An alanine in a loop, with only a methyl group for a side chain, sits at the heart of this site on a sensor domain-containing protein from Mycobacterium kubicae. We follow a 65-residue minibinder against this target through a series of variants, each made from the best design so far and compared with it. Every structure and outcome here comes from a structure prediction model, and none has been tested experimentally.

Target sequence: MTNDQRPLALITAATVLSALSSAACGPGGTDQNSALVSDLKIKIPESATDINADTSALQSNLHFLLPNDQWRPYAATYYPGETPTQRPLAELTDSAPPPCFPSQRNDAALITRTISDIIQFRNTNMHARRVITIIPDCQPGRTYVQWSLSRPS

Starting binder sequence: EFYRMLDELRRDPNLYRDFRDFVRRYRENGGRMSPEDRDLYNFFRDYLRSQSPEYAREFEEYLRQ

In silico complex, binder last:
């Protein structure tokens, strides 16, 4: 965590040119995705698919799919020993998130799992609420994972 | 007429886009703000102040143009 912030300043300023050279070999690390991942203080696992991000000043979202057997160890990396708050998806929304379409399951059977914490926003004295939302088996064999970063107002 | 706080904001193109849109709405509405725009104002003021008190002053001046 701490090492990422110090080198990132050098990486964004001095190594942007070097990253552009590397980007020709690995195009998946766009500046938007890299900045959001850095702000969230997370890593996207190699097994993740269907990765999407939406960034704004007050809220940013990142979501992807994982194999069902990988979401628990992934979440435990950031929230060891935490028990997620569980709610049926149907209580929160009329439909599953788009990556879960078409569900082979009754959406009423899908259970969301949510954990949140407060993290420092970049190198400032501001703080942001970080939330992980997990919908296991939202596609057969695949788990939906969404990270949200909300800045205090 | 030269604002160093703009260089800071430009480091994040999505943040800068939201900033430009906010300033445009602020000026078009004569300084009136919706609740969402007041949250954006507070965020930009606090973020810029965290970088430099001068940037917060530049922000207030930039809003009045």
């Amino acid at each position: 965590m701490t090492n990422d912030q110090r080198p990132l300043a050098l990486i964004t300023a001095a190594t942007v040119l070097s990253a552009l050279s590397s980007a020709a070999c690995g195009p998946g690390g766009t500046d938007q995705n890299s900045a959001l991942v850095s702000d969230l203080k997370i890593k996207i696992p190699e097994s993740a698919t269907d990765i999407n991000a939406d960034t704004s000043a007050l809220q940013s979202n990142l979501h992807f799919l994982l194999p069902n057997d990988q979401w628990r160890p992934y979440a435990a990396t950031y929230y060891p020993g935490e028990t997620p708050t569980q709610r049926p998806l149907a209580e929160l929304t009329d439909s599953a998130p788009p990556p879960c379409f078409p569900s082979q399951r009754n959406d009423a059977a899908l259970i969301t799992r949510t954990i949140s914490d407060i993290i420092q926003f970049r190198n400032t004295n501001m703080h942001a609420r970080r939330v992980i939302t997990i919908i296991p088996d939202c596609q057969p064999g695949r788990t939906y994972v969404q990270w949200s970063l909300s800045r205090p107002s | 007429e030269f604002y160093r706080m703009l260089d800071e904001l430009r480091r994040d193109p999505n943040l800068y886009r939201d900033f430009r849109d906010f300033v445009r709405r602020y000026r078009e509405n004569g300084g009136r703000m919706s609740p969402e725009d007041r949250d954006l104002y507070n965020f930009f003021r606090d973020y810029l102040r965290s970088q430099s008190p001068e940037y917060a002053r530049e922000f207030e001046e930039y809003l009045r143009q």

The alanine is the target's Ala57, in a stretch running from Thr55 on a strand into a loop with Ser56 and Leu58. Other target loops supply Phe121, Arg122, Thr124, Met126 and Arg151. The binder meets these mainly with its second and third helices, and its loop residue Asp12 forms a salt bridge with the target's Arg122. Throughout, substituted residues belong to the binder, and the partners they touch belong to the target.

## Variant 1: position 55

We begin with the binder's Tyr55 to Leu, in helix 4, where the tyrosine has no stable contact with the target. The calculation sees essentially no difference, so the starting design stays. Leucine makes no lasting contact either, which probably explains the indifference.

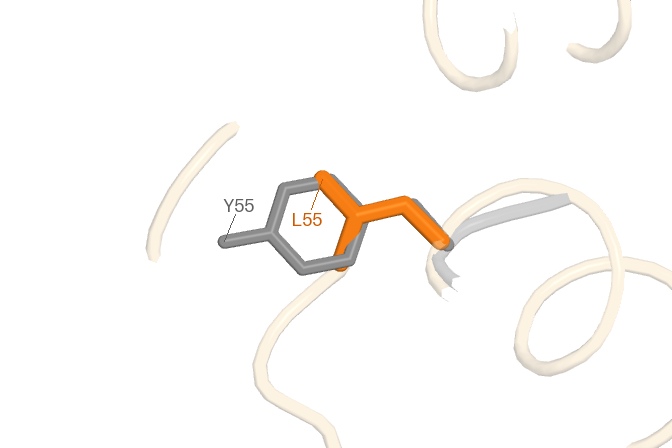
Tyr55 to Leu, with the old side chain gray and the new one orange; target residues, blue in these close-ups, are too distant to appear. Here and below, any dashes link polar atoms that lie close in one sampled model; a bond that most other predictions lack is treated as absent in the text.

## Variant 2: position 36

Glu36 to Ile changes a helix 3 residue that only grazes Leu58. This is predicted to impair binding severely, and the model no longer places the binder with confidence. Such a faint contact does not explain so large an effect.

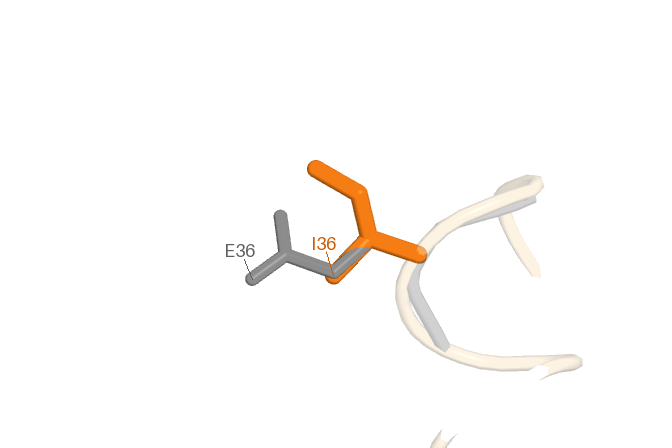
Glu36 to Ile, overlaid on the earlier pose, with no target residue close enough to draw.

## Variant 3: positions 14, 36 and 50

This variant combines Asn14 to Lys, Glu36 to Asp and Ser50 to Thr. Asn14, in helix 2, rests against Thr55, while in helix 3 Glu36 brushes Leu58 and Ser50 touches Thr124. The calculation strongly disfavors the combination and yields no reliable complex. Lysine adds length and charge, aspartate shortens the reach and threonine adds a branch; any of these could be responsible.

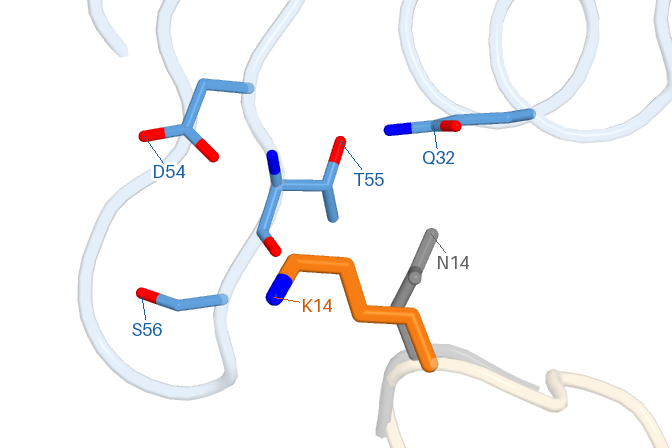
Asn14 to Lys, overlaid on the earlier pose, near the target's Gln32, Asp54, Thr55 and Ser56.

## Variant 4: positions 14 and 46

Asn14 to Ala comes with Asp46 to Glu. The asparagine lies against Thr55, and the aspartate, in helix 3, against Met126. The pair is predicted to improve binding, and this becomes the best design so far. Both new residues keep the same partners. Alanine and glutamate suit helices better than the residues they replace, so the binding helices may be steadier, though we cannot divide the credit.

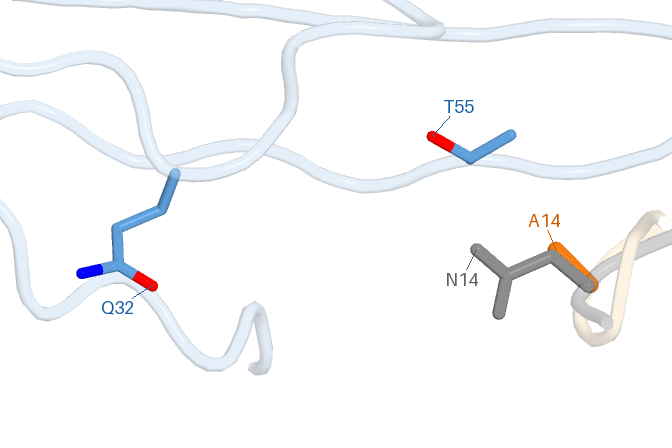
Asn14 to Ala beside the target's Gln32 and Thr55.

## Variant 5: positions 11 and 44

Next are Arg11 to Gln and Phe44 to Leu. Arg11, in helix 1, has no consistent partner, whereas Phe44, in helix 3, now contacts Ala57. The variant is predicted to bind worse and is set aside. Neither new residue holds a contact with the target. Leucine may be too short to reach Ala57, although Gln11 could also contribute.

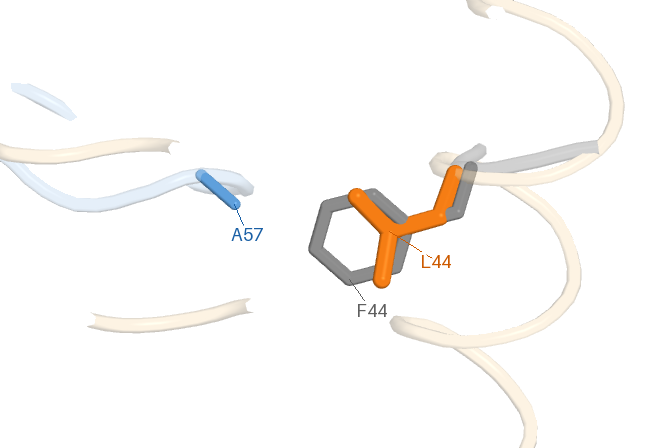
Phe44 to Leu, shown with the target's Ala57.

## Variant 6: positions 18, 42 and 47

The substitutions are Asp18 to Thr, Asn42 to Leu and Tyr47 to Phe. Asp18, in helix 2, touches Ser56 and Ala57 and hydrogen-bonds to the Ala57 backbone. In helix 3, Asn42 skims Ser153, and Tyr47 lies against Phe121, Thr124 and Met126 while hydrogen-bonding to Arg122.

Predicted binding is greatly diminished, and the binder's placement becomes uncertain. Phenylalanine lacks tyrosine's hydroxyl and threonine lacks aspartate's carboxylate, so two hydrogen bonds may be lost at once.

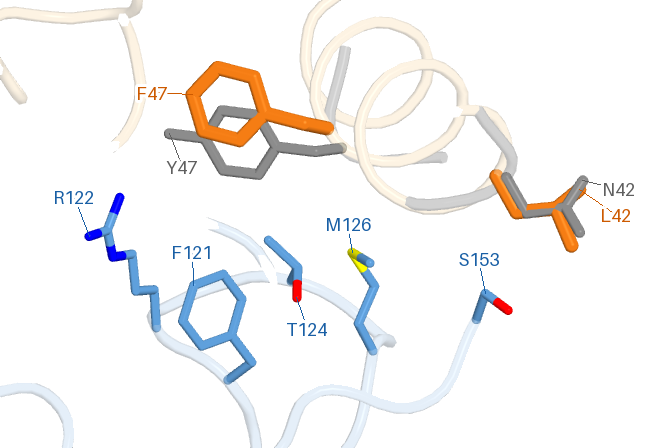
Tyr47 to Phe and Asn42 to Leu, overlaid on the earlier pose, with the target's Phe121, Arg122, Thr124, Met126 and Ser153.

## Variant 7: positions 15 and 44

Leu15 to Ala, in helix 2, accompanies Phe44 to Tyr. Both original side chains press against Ala57. This design is predicted to bind far worse, with no dependable pose. One substitution removes nonpolar bulk and the other adds a polar hydroxyl, and either might spoil the fit around the target's methyl group.

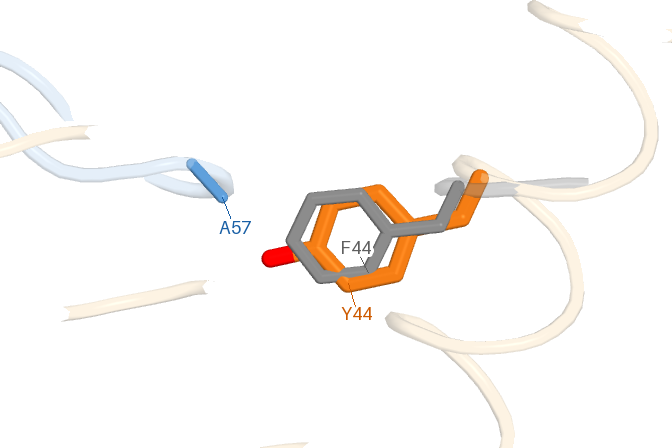
Phe44 to Tyr, overlaid on the earlier pose, next to the target's Ala57.

## Variant 8: positions 15, 18 and 39

Here we have Leu15 to Tyr, Asp18 to Leu and Asp39 to Glu. Leu15 touches Ala57, and Asp18 contacts Ser56 and Ala57, bonding to the latter's backbone. The binder's Asp39, in helix 3, hydrogen-bonds to Ser153. The set is heavily disfavored by the calculation, which cannot settle on a complex. Leucine's side chain cannot form the backbone hydrogen bond, and tyrosine may crowd the loop, but the effects are not separable.

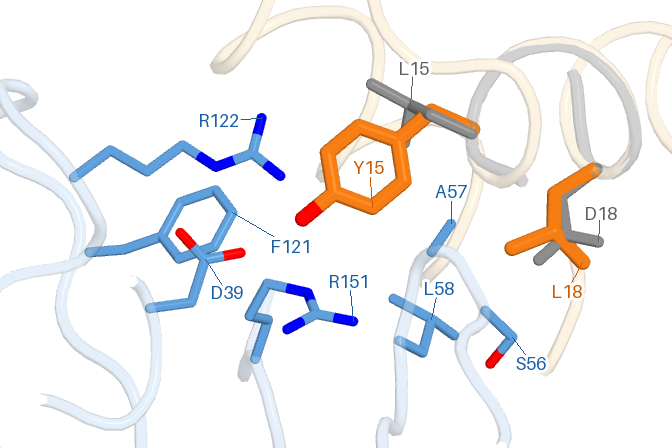
Asp18 to Leu and Leu15 to Tyr, overlaid on the earlier pose, with target residues including Ser56, Ala57, Leu58 and Arg122.

## Variant 9: position 15

Leu15 to Ala now appears alone, shortening a side chain that meets Ala57. It is predicted to impair binding sharply and leaves no trustworthy pose. Because the target's alanine is so small, the binder probably has to supply the bulk here. This substitution could account for variant 7, leaving the effect of Tyr44 unknown.

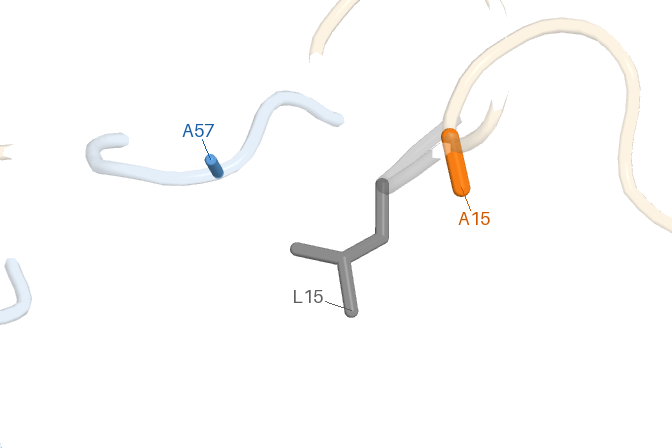
Leu15 to Ala, overlaid on the earlier pose, facing the target's Ala57.

## Variant 10: position 17

Arg17 to Leu replaces a helix 2 residue that hydrogen-bonds to the Thr55 backbone. The model predicts much worse binding and cannot position the binder reliably. Arginine can donate a hydrogen bond from the end of a long side chain, and leucine cannot, so an anchor to the target's strand is probably lost.

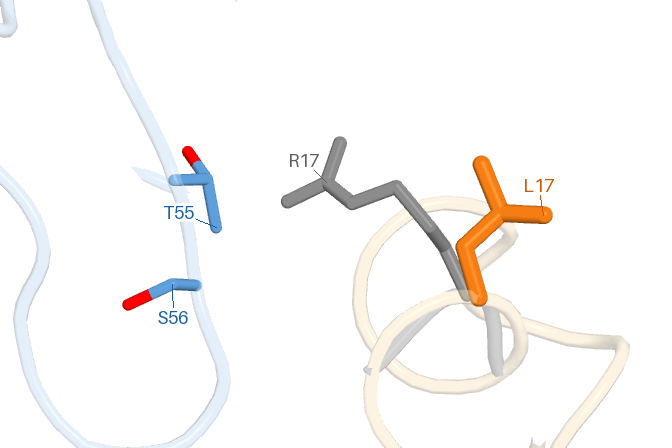
Arg17 to Leu, overlaid on the earlier pose, by the target's Thr55 and Ser56.

## Variant 11: position 44

Phe44 to Trp enlarges an aromatic side chain that sits against Ala57. The calculation disfavors it by a wide margin, and no convincing complex emerges. The double ring may not fit. Together with the apparently short reach of leucine in variant 5, this suggests a space sized for phenylalanine.

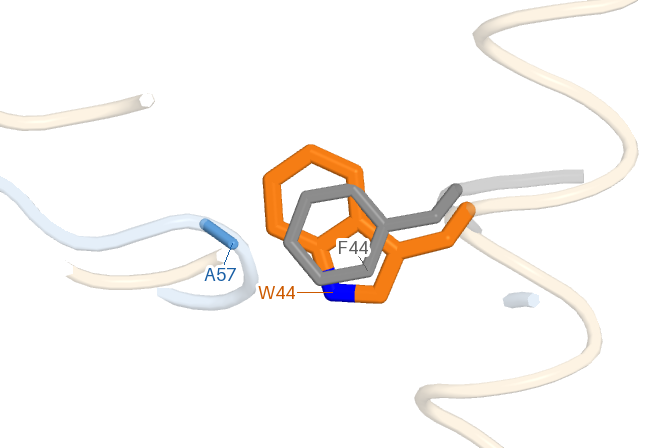
Phe44 to Trp, overlaid on the earlier pose, with the target's Ala57.

## Variant 12: position 43

Phe43 to Tyr adds a hydroxyl to a helix 3 ring surrounded by Ala57, Leu58, Phe121, Met126 and Arg151. This is predicted to diminish binding drastically, with the pose left in doubt. In so enclosed and largely nonpolar a setting, the hydroxyl likely lacks room or a well-placed hydrogen-bond partner.

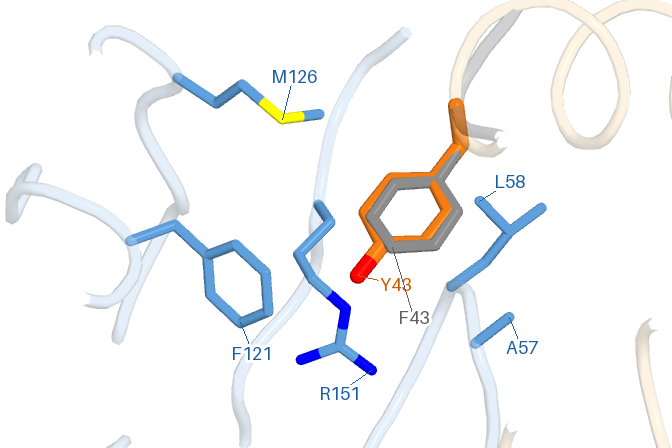
Phe43 to Tyr, overlaid on the earlier pose, among the target's Ala57, Leu58, Phe121, Met126 and Arg151.

## Variant 13: positions 17, 42 and 50

Arg17 to Leu is joined by Asn42 to Tyr and Ser50 to Leu. Arg17 bonds to the Thr55 backbone, Asn42 lightly touches Ser153, and Ser50 rests on Thr124. The trio is predicted to bind far worse, without a credible placement. Leu17 had this effect alone, so we learn only that the two bulkier residues do not compensate for it.

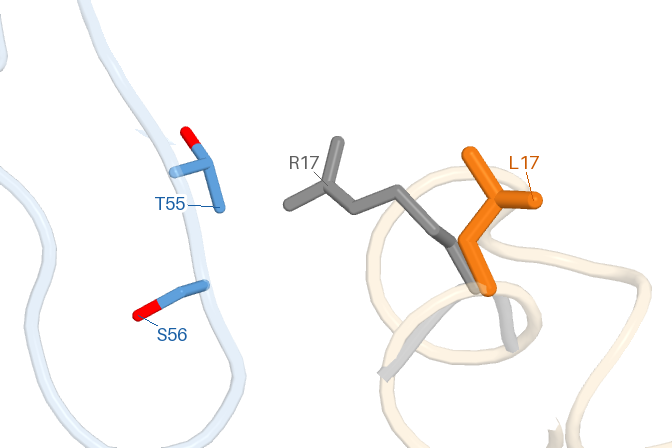
Arg17 to Leu, overlaid on the earlier pose, near the target's Thr55 and Ser56.

## Variant 14: position 46

Glu46 to Gln swaps an acid for an amide of similar size where the binder meets Met126. The substitution is predicted to impair binding, so glutamate stays. Glutamine still lies against Met126, which points to charge as the likely difference. A negative side chain may suit a site containing Arg122 and Arg151, although Glu46 shows no salt bridge to either.

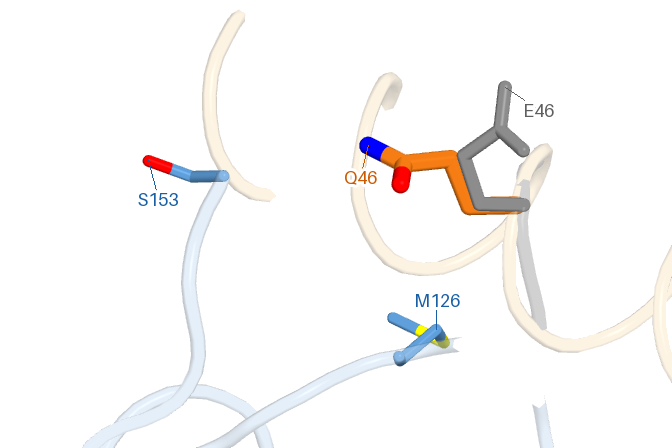
Glu46 to Gln with the target's Met126 and Ser153.

## Variant 15: positions 42 and 43

Asn42 to His is paired with Phe43 to Tyr. The asparagine just reaches Ser153, while the phenylalanine nestles among Ala57, Leu58, Phe121, Met126 and Arg151. The calculation strongly disfavors the pair and finds no secure pose. Tyr43 was enough for that in variant 12, so histidine cannot be judged separately.

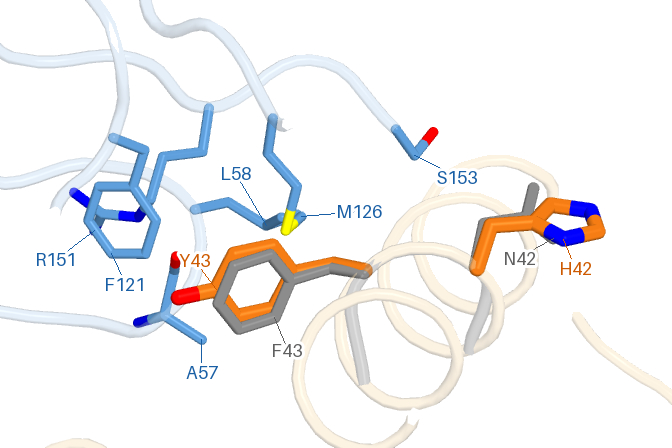
Phe43 to Tyr and Asn42 to His, overlaid on the earlier pose, with target residues including Leu58, Phe121, Met126 and Ser153.

## Variant 16: positions 1, 15 and 55

This variant carries Glu1 to Ser, Leu15 to Ile and Tyr55 to Leu. Of the old residues, only Leu15 holds a contact, with Ala57; Glu1 is at the binder's tip and Tyr55 in helix 4. The combination is predicted to boost binding, and all three are carried forward.

Ile15 still meets Ala57, while Ser1 and Leu55 have no steady partners. The binder's Ala14 gains a contact with Ser56, its Asp18 loses one with Ser56, and its Tyr47 leaves Thr124. Isoleucine keeps leucine's nonpolar bulk in a different shape and may reseat helix 2, but it is not tested alone.

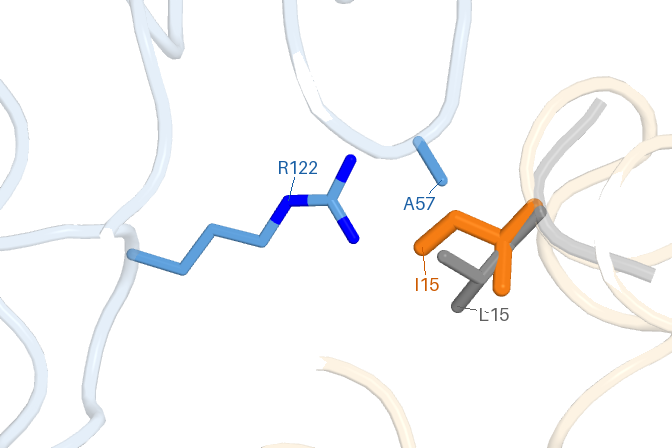
Leu15 to Ile beside the target's Ala57 and Arg122.

## Variant 17: positions 18, 36 and 43

Now come Asp18 to Phe, Glu36 to Trp and Phe43 to Leu. Asp18 touches Ala57 and bonds to its backbone, Glu36 grazes Leu58, and Phe43 fills the space between Ala57, Leu58, Phe121, Met126 and Arg151. Much worse binding is predicted, and the complex is no longer well defined. A lost hydrogen bond, a bulky tryptophan and an underfilled pocket are all plausible causes.

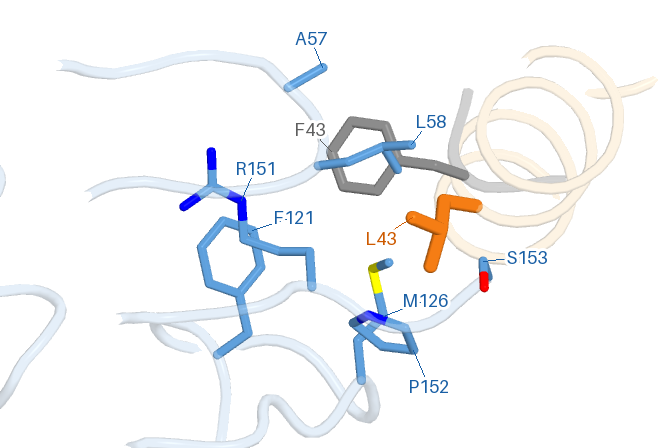
Phe43 to Leu, overlaid on the earlier pose, among target residues including Ala57, Leu58, Phe121, Met126 and Arg151.

## Variant 18: position 49

Arg49 to Glu reverses the charge of a helix 3 residue with no persistent target contact. The variant is favored by the calculation and becomes the best design so far. Glu49 has no steady partner either, and the binder's Asn42 loses its contact with Ser153. The contacts do not explain the gain, though a more negative helix might complement the site's arginines.

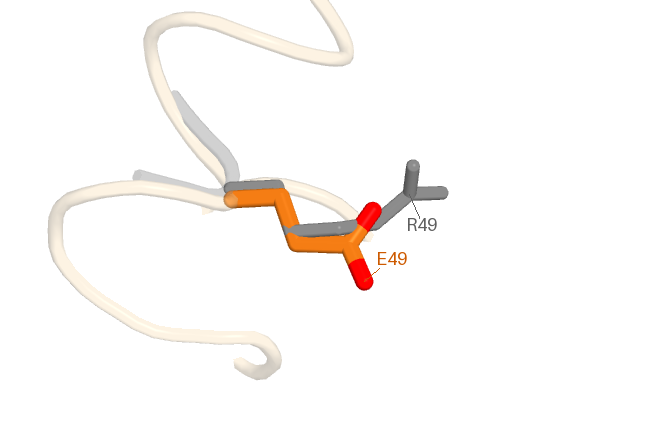
Arg49 to Glu, with no target residue near enough to be drawn.

## What the target asks of a binder

Variant 18 is the best design overall, with a confidently modelled interface and far better predicted binding than the start. It carries Glu1 to Ser, Asn14 to Ala, Leu15 to Ile, Asp46 to Glu, Arg49 to Glu and Tyr55 to Leu.

Final binder sequence: SFYRMLDELRRDPAIYRDFRDFVRRYRENGGRMSPEDRDLYNFFREYLESQSPELAREFEEYLRQ

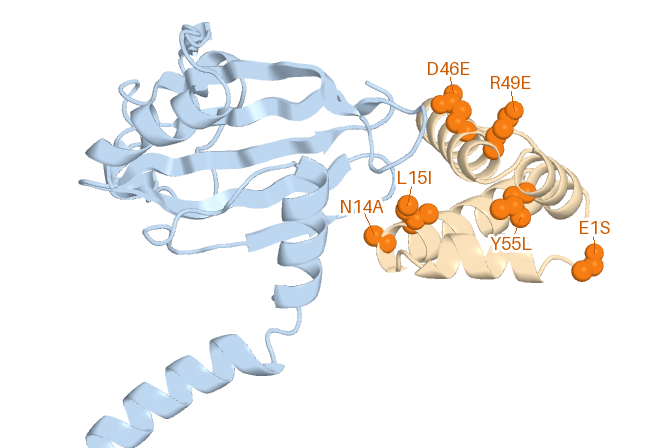
The final complex, with the target pale blue, the binder pale orange and side chains that differ from the start as orange spheres.

The predictions favor a close nonpolar fit around the target's Ala57, supplied by the binder's Ile15, Phe43 and Phe44, with its Leu40 against the target's Leu58. Phe43 has the broadest contacts, reaching Phe121, Met126 and Arg151 on the target as well.

Around that core, the favored design keeps polar anchors: binder Arg17 and Asp18 to the target backbone at Thr55 and Ala57, and binder Asp12 and Tyr47 to the target's Arg122. Of these, only Arg17 is tested alone. Small residues at binder positions 14 and 50 accompany the best result, and glutamate is preferred to glutamine at 46 and to arginine at 49.

The calculations argue against shrinking binder position 15 to alanine, adding a hydroxyl at 43, enlarging 44 to tryptophan, or replacing Arg17 with leucine or Glu36 with isoleucine. They favor keeping the core's size and shape, with modest adjustments to helix preference and charge around it.